# A nanobody against an LprI family lysozyme inhibitor

The site on this target, a lysozyme inhibitor LprI family protein from Pleomorphomonadaceae, posed a problem of shape and polarity. It was mostly helical, with small alanines set among larger hydrophobic and basic residues and flanked by loops. A binder had to cover nonpolar surface while accommodating the charged side chains and backbone groups around it.

Target sequence: MTVCRRVVFSVLALTMATLSPAAGRAADPSFDCDRPKGEIETLICGDDELAALDVELAKAFAGALARSAANNVQDLRSSQDDWVKARNACRQADDKRGCAIDAYRKRLGEI

Starting nanobody: QVQLQESGGGLVQPGGSLRLSCAASGTGSFSNVGGWYRQAPGKERELVASIIRSGITNYAESVEGRFTISRDNVKNTLYLQMNSLKPEDTAMYYCRDLWDGSWGQGTQVTVSS

Backbone model:
């Protein structure tokens, strides 16, 4: 009874839980982390930096769509699909995390 | 093809609030990215806010902290809550399905004392 409370106050690690707002409801990347499609999406779901880069890219891409005339939207959608395939090919890299980070940063510079 | 209908515009005093709605129908309505734009007289149409299917939002600097975009997935309706309205917010407001490129007809918002 009392002992359990002492374990709870060791909650210093839970300062990290407050930092883990990723365990929060809305800070997911742009895709469904309950059903990740392959190894790279699984990696992104478990990594705060990659998830933040994914959110940043999703915002940038929505902005690109917003600036586009209707006739250019298909090209943007197609280029994004190609980029997603290239990002997911990072499963073949020795440093999968570094590969994915580089893919996101490069794409952010392109759009 | 997505069809969009805005409502909720009107005349309001500075500091007031309005909530715009955009009812969508058709295949794939707001399934990916939706947004609100505005166009003041003599100005180009500008993006006000956008929201993607996961709930990630984006706001123009001039409205951040005052406006909130949201979506009801059951009703296929896009909302814009506009608080602390200023005369500079006076414009025709349009919703858009950014994935399809379709536009609504617009609803007028006028902020005047």
């Amino acid at each position: 009874m009392t002992v359990c409370r002492r374990v709870v106050f060791s909650v210093l690690a839970l300062t990290m839980a407050t930092l883990s707002p990723a365990a929060g409801r809305a800070a997911d990347p742009s895709f469904d982390c309950d059903r990740p499609k392959g190894e790279i999406e699984t990696l992104i779901c478990g990594d705060d930096e990659l998830a933040a880069l994914d959110v940043e890219l999703a915002k940038a891409f929505a902005g690109a769509l917003a600036r586009s005339a209707a006739n250019n939207v298909q090209d943007l959608r197609s280029s994004q699909d190609d980029w997603v395939k290239a990002r997911n090919a990072c499963r073949q890299a020795d440093d999968k995390r570094g590969c994915a980070i580089d893919a996101y940063r490069k794409r952010l510079g392109e759009i | 093809q997505v069809q969009l209908q805005e409502s909720g515009g009107g005349l309001v005093q500075p500091g007031g609030s309005l909530r715009l709605s955009c009812a969508a129908s058709g295949t794939g309505s707001f399934s990916n990215v939706g947004g609100w734009y505005r166009q003041a007289p003599g100005k180009e149409r500008e993006l006000v806010a956008s929201i993607i299917r996961s709930g990630i939002t984006n706001y123009a600097e001039s409205v951040e902290g005052r406006f909130t975009i949201s979506r009801d997935n059951v009703k296929n309706t896009l909302y814009l809550q506009m608080n602390s309205l200023k005369p500079e917010d006076t414009a025709m407001y349009y919703c858009r399905d950014l994935w399809d490129g379709s536009w609504g007809q617009g609803t007028q918002v006028t902020v005047s004392s």

All structures were computer models, and the binding outcomes were predicted from them rather than measured. Numbering ran sequentially along each chain, without an antibody scheme. Each step mutated the best design so far, called the parent.

## Step 1: R to Y at position 53, L to N at position 98

Binder R53, in CDR2, had no stable target contact, while L98, in CDR3, lay against target L65 and A66. Predicted engagement of the target persisted essentially unchanged, and the parent was kept. Y53 also found no partner. N98 retained A66 but lost L65, whose backbone gained a hydrogen bond from binder R96, perhaps offsetting the lost packing.

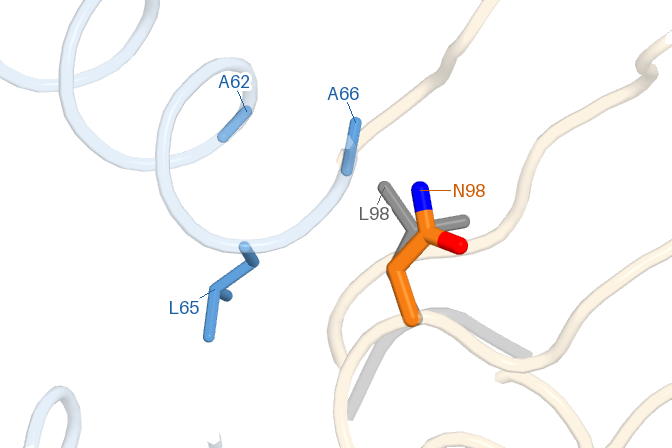
L to N at position 98 near target A62, L65 and A66, with the old side chain gray, the new one orange and target residues blue. Throughout, dashed lines are the polar contacts of just the one model drawn; some don't hold up in repeat predictions, and the text doesn't count them.

## Step 2: L to F at position 98, W to E at position 99

Binder L98 touched target L65 and A66. W99 rested against target L65 and R77 and hydrogen-bonded to R77 through its own backbone. The modelled hold was neither tighter nor looser, so neither mutation was retained. F98 kept leucine's partners, while E99 traded L65 and the backbone bond for a salt bridge with R77. That pairing may have compensated, along with new packing of binder V33 on target L65 and binder I52 on target A58 and A62.

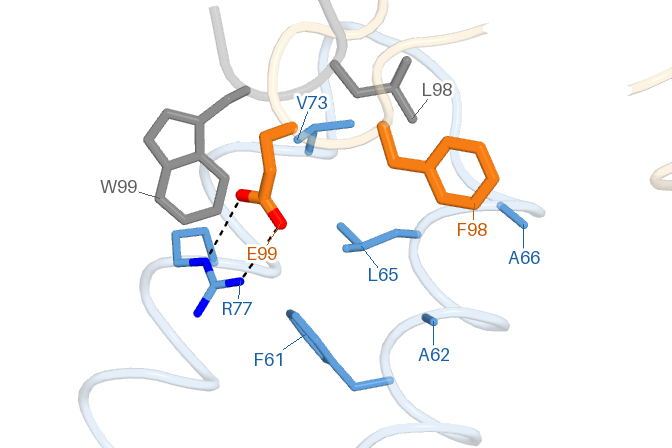
L to F at position 98 and W to E at position 99, near target L65, A66 and R77.

## Step 3: S to V at position 54, I to K at position 56

In CDR2, binder S54 touched target S30, and I56 spanned target S30, V55 and K59. The predicted effect on binding was unfavorable, and the parent stood. The variant could not be placed reliably. A lysine replacing nonpolar packing beside target K59 might have been repelled, though valine's share of the loss was unknown.

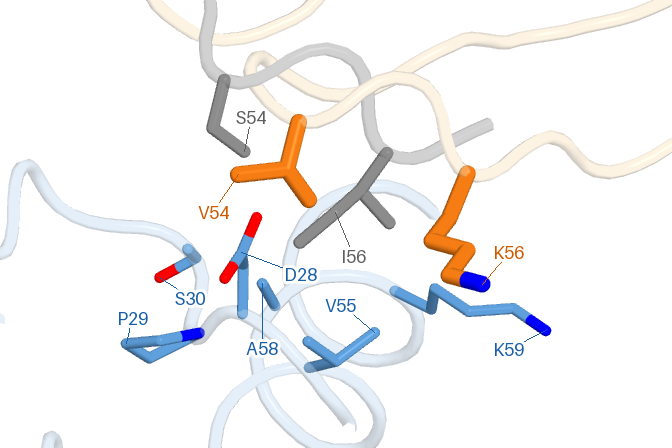
S to V at position 54 and I to K at position 56, near target S30, V55 and K59.

## Step 4: S to Y at position 54, L to I at position 98

Binder S54 reached only target S30, and L98 covered target L65 and A66. The variant was predicted to bind more avidly and became the parent. Y54 extended along target S30, F31 and D32 and hydrogen-bonded to the D32 backbone. I98 kept leucine's contacts, and binder I52 picked up target A58. Tyrosine's broad ring and polar character plausibly suited this loop, but the mutations were not tested separately.

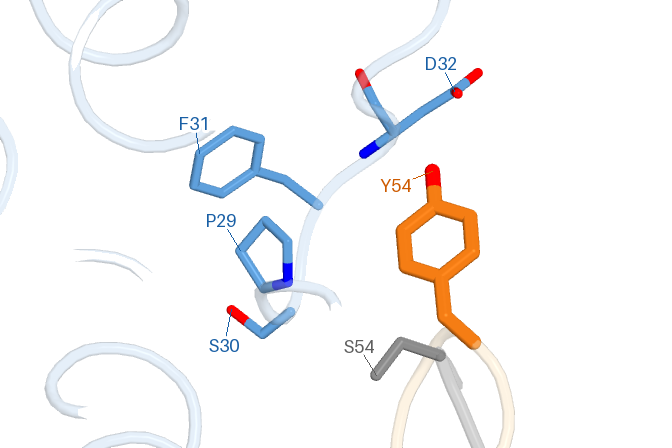
S to Y at position 54, near target S30, F31 and D32.

## Step 5: Y to L at position 54, R to Y at position 96

Binder Y54 lay along target S30 to D32, and R96, in CDR3, hydrogen-bonded to the backbone of target A66 and S68. In the prediction, the variant behaved as a severely compromised binder and was dropped. No trustworthy pose emerged. Disturbing hydrogen bonds at both ends of the site together may have been too costly.

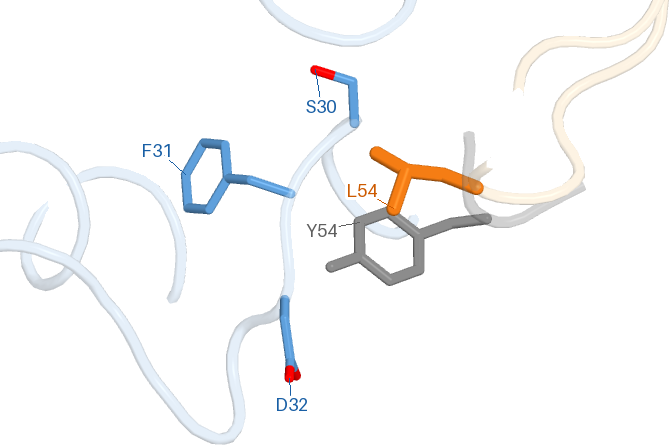
Y to L at position 54, laid onto the parent's pose near target S30, F31 and D32.

## Step 6: R to H at position 96, I to V at position 98

Binder R96 bonded to the target backbone at A66 and S68, beside the contact of I98 with target L65 and A66. Predicted engagement waned sharply, leaving the parent in place. The modelled binding position was uncertain. Both replacements were shorter and may have failed to reach the helix end.

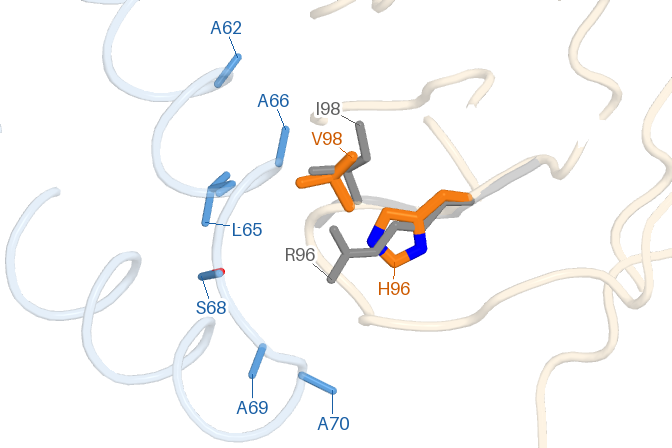
R to H at position 96 and I to V at position 98, laid onto the parent's pose near target L65, A66 and S68.

## Step 7: W to Q at position 99, G to A at position 101

Binder W99 contacted target L65 and R77, while G101 only grazed target A70. The computed hold became much looser, and both mutations were discarded. The complex had no dependable geometry. Glutamine offered neither tryptophan's ring nor the charge that may have helped glutamate in step 2, and alanine could also have constrained the loop.

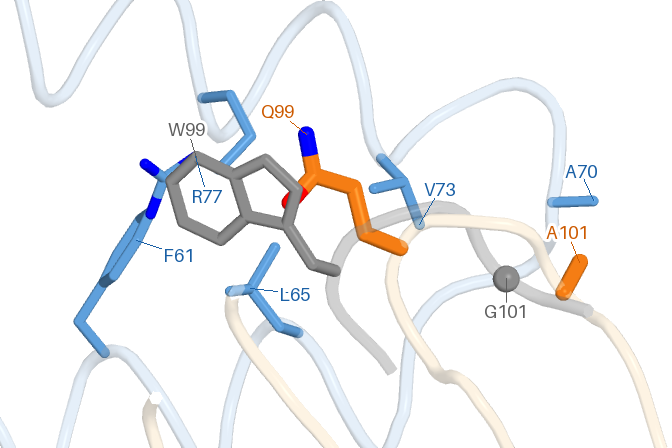
W to Q at position 99 and G to A at position 101, near target L65, A70 and R77.

## Step 8: D to Y at position 100

Binder D100, in CDR3, had only glancing contact with target V73 and R77. The predicted effect on binding was neutral, and the parent remained. Y100 was just as peripheral, which suggested that neither side chain contributed much in this parent.

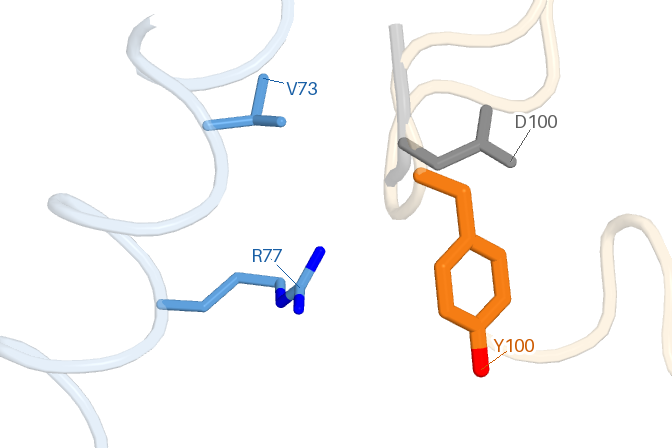
D to Y at position 100, near target V73 and R77.

## Step 9: R to Y at position 96, G to A at position 101

Binder R96 held the backbone of target A66 and S68, and G101 skimmed target A70. The variant was expected to bind far less avidly than the parent and was set aside. Its placement was unresolved. A rigid tyrosine probably could not reproduce arginine's hydrogen bonds, although each mutation had already appeared in another heavy loss, so either could have been responsible.

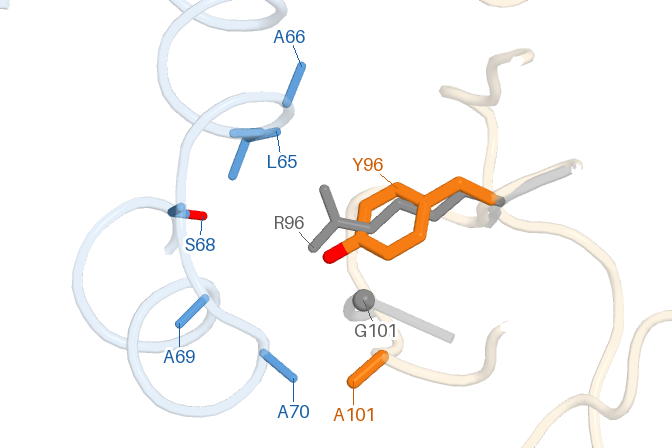
R to Y at position 96 and G to A at position 101, laid onto the parent's pose near target A66, S68 and A70.

## Step 10: R to S at position 96, G to L at position 101

The same binder residues were varied: R96, bonded to target A66 and S68, and G101, at the edge of target A70. The variant behaved as a compromised binder in the model and was not kept. No convincing pose was found. Serine was probably too short to replace arginine, and leucine may have crowded the loop.

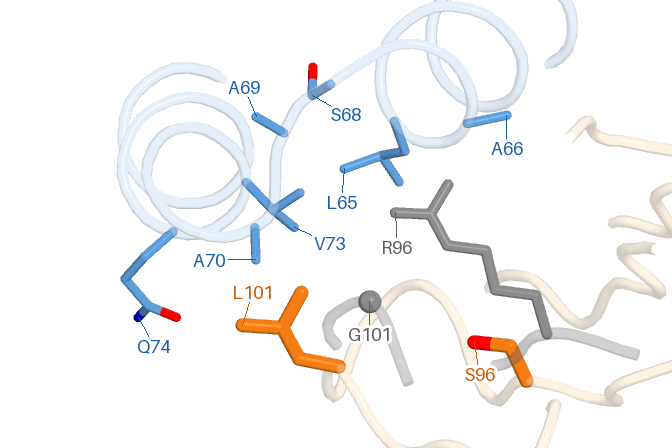
R to S at position 96 and G to L at position 101, near target A66, S68 and A70.

## Step 11: R to K at position 96, G to L at position 101

Again the mutations replaced binder R96, partner of the target A66 and S68 backbone, and G101, near target A70. Predicted engagement fell steeply, and the parent stayed. The pose was again unreliable. With L101 present, positive charge alone did not suffice, perhaps because lysine lacked arginine's flat array of hydrogen-bond donors. The contacts did not explain why it fared worse than serine.

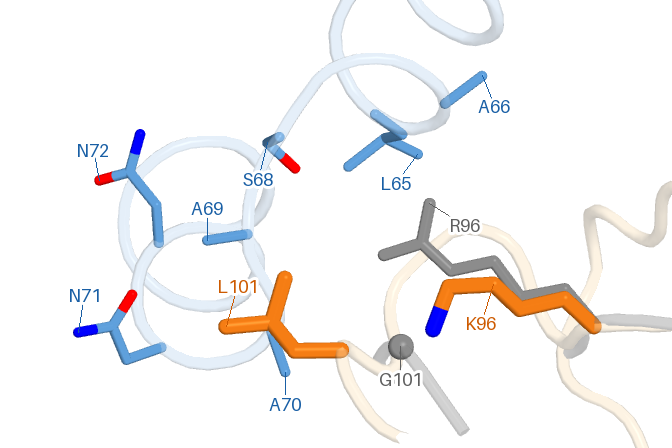
R to K at position 96 and G to L at position 101, laid onto the parent's pose near target A66, S68 and A70.

## Step 12: R to E at position 96, I to G at position 98

Binder R96 bonded to target A66 and S68, and I98 covered target L65 and A66. The modelled hold loosened greatly, so the variant was abandoned. It had no well-defined binding mode. Glutamate could not donate hydrogen bonds to backbone carbonyls and glycine had no side chain to pack, so both probably hurt.

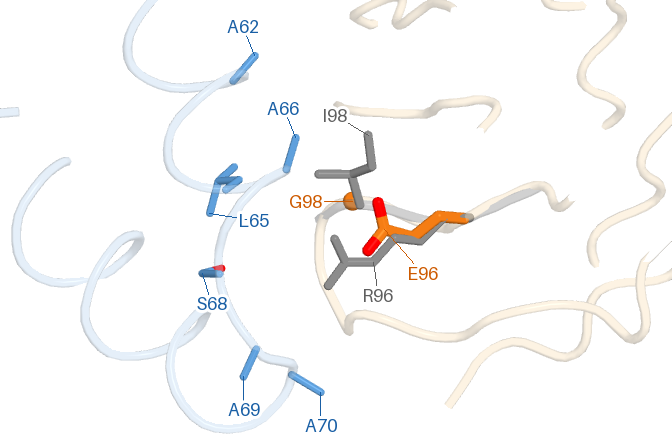
R to E at position 96 and I to G at position 98, laid onto the parent's pose near target L65, A66 and S68.

## Step 13: F to L at position 30, S to F at position 50

Neither binder F30, in CDR1, nor S50, in CDR2, contacted the target consistently. The predicted effect on binding was strongly favorable, and this variant became the parent. L30 still made no stable contact, but F50 settled against target K59, A62 and G63. The small alanine and glycine probably left room for a ring to lie close to the helix, although an indirect contribution from L30 was not excluded.

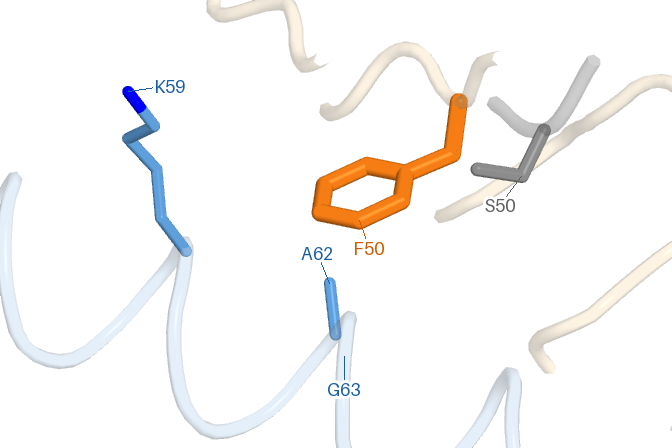
S to F at position 50, near target K59, A62 and G63.

## Step 14: V to I at position 33, R to V at position 96

In this parent, binder V33, in CDR1, touched target A62, and R96 bonded to the backbone of target L65, A66 and S68. The variant was predicted to bind much less avidly and was rejected. I33 kept A62, but V96 made no lasting contact. Binder F50 also lost target G63, and binder W99 lost target L65. This suggested that arginine helped seat the wider interface, though the bulkier I33 might also have shifted it.

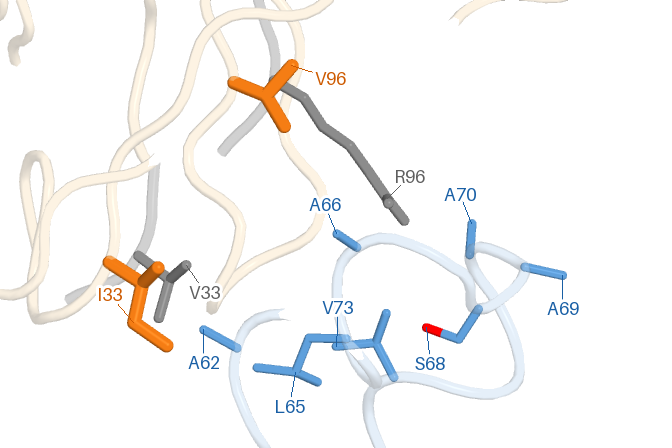
V to I at position 33 and R to V at position 96, near target A62, L65, A66 and S68.

## Step 15: T to Y at position 57, W to E at position 99

Binder T57, in CDR2, brushed target K59, while W99 lay against target L65 and R77. The variant was modelled as a compromised binder, and the parent was retained. Y57 remained marginal. E99 lost tryptophan's packing and made only a backbone hydrogen bond to R77, and a salt bridge between binder D100 and R77 disappeared. Unlike in step 2, glutamate formed no compensating salt bridge, which may explain the difference.

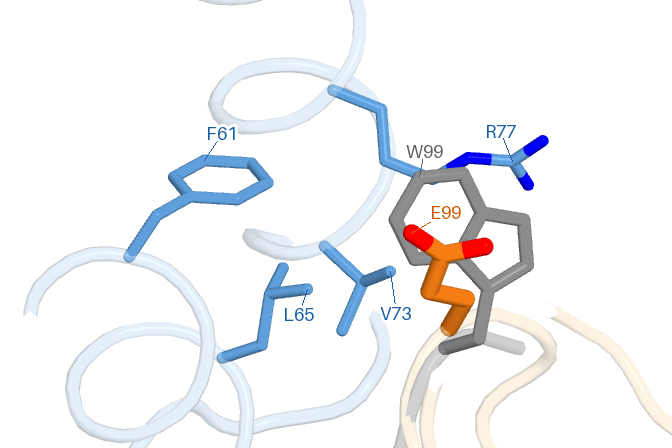
W to E at position 99, near target L65 and R77.

## Step 16: D to Y at position 100

Binder D100 now formed a salt bridge with target R77. Predicted engagement intensified, and the mutation was carried forward. Y100 lay against R77, where an aromatic face could plausibly do more than an exposed ion pair. The same mutation had been neutral in step 8, so the changes at binder positions 30 and 50 had probably brought this residue into useful range.

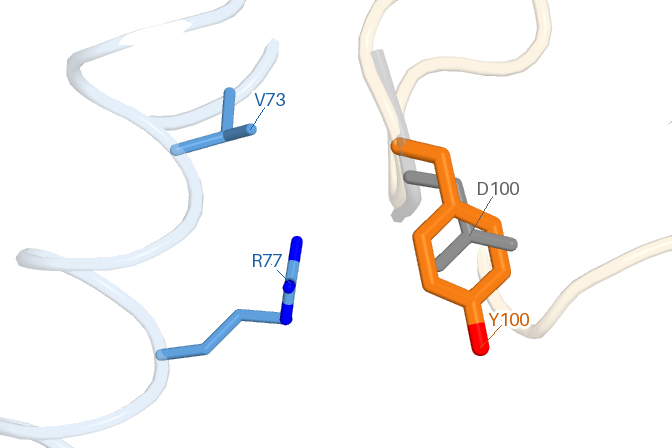
D to Y at position 100, near target V73 and R77.

## The resulting design and the site's preferences

The best design came from step 16 and carried L30, F50, Y54, I98 and Y100. It had a confidently modelled interface and was predicted to bind far better than the starting nanobody.

Final sequence: QVQLQESGGGLVQPGGSLRLSCAASGTGSLSNVGGWYRQAPGKERELVAFIIRYGITNYAESVEGRFTISRDNVKNTLYLQMNSLKPEDTAMYYCRDIWYGSWGQGTQVTVSS

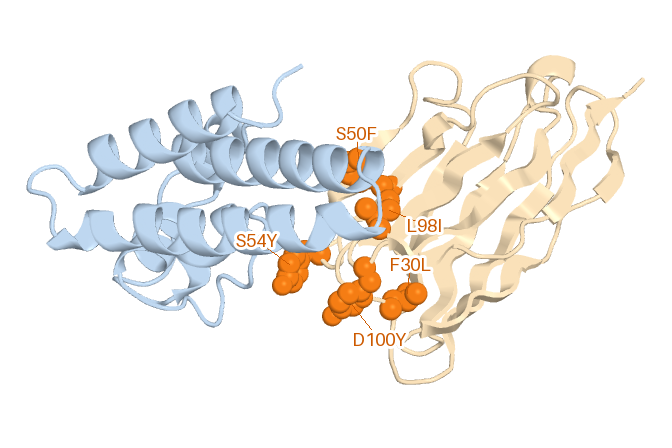
The final complex, with the target pale blue, the binder pale orange and side chains that differ from the start as orange spheres.

The predictions favored nonpolar coverage of the helix, with hydrogen bonds to the backbone at its end. Binder R96 supplied such bonds to target A66 and S68, assisted at A66 by framework Y37. Every variant lacking that arginine lost ground, though each carried a second mutation. Binder L47 and I98 covered target A66, V33 and I52 met target A62, and I56 and N58 flanked target K59.

Aromatic side chains were favored at binder position 50, over target A62 and G63, and at positions 99 and 100, around target R77, with W99 also reaching target F61 and L65. Tyrosine was preferred at binder position 54, though it finally retained only its contact with target S30. Position 98 appeared more tolerant, with isoleucine the residue carried forward.

The predictions argued against replacing binder R96, even with lysine, and against giving up the ring of W99 without compensation. More tentatively, since these changes never came alone, they disfavored lysine at binder position 56, aliphatic residues at 54, shrinking I98 to valine or glycine, and enlarging G101.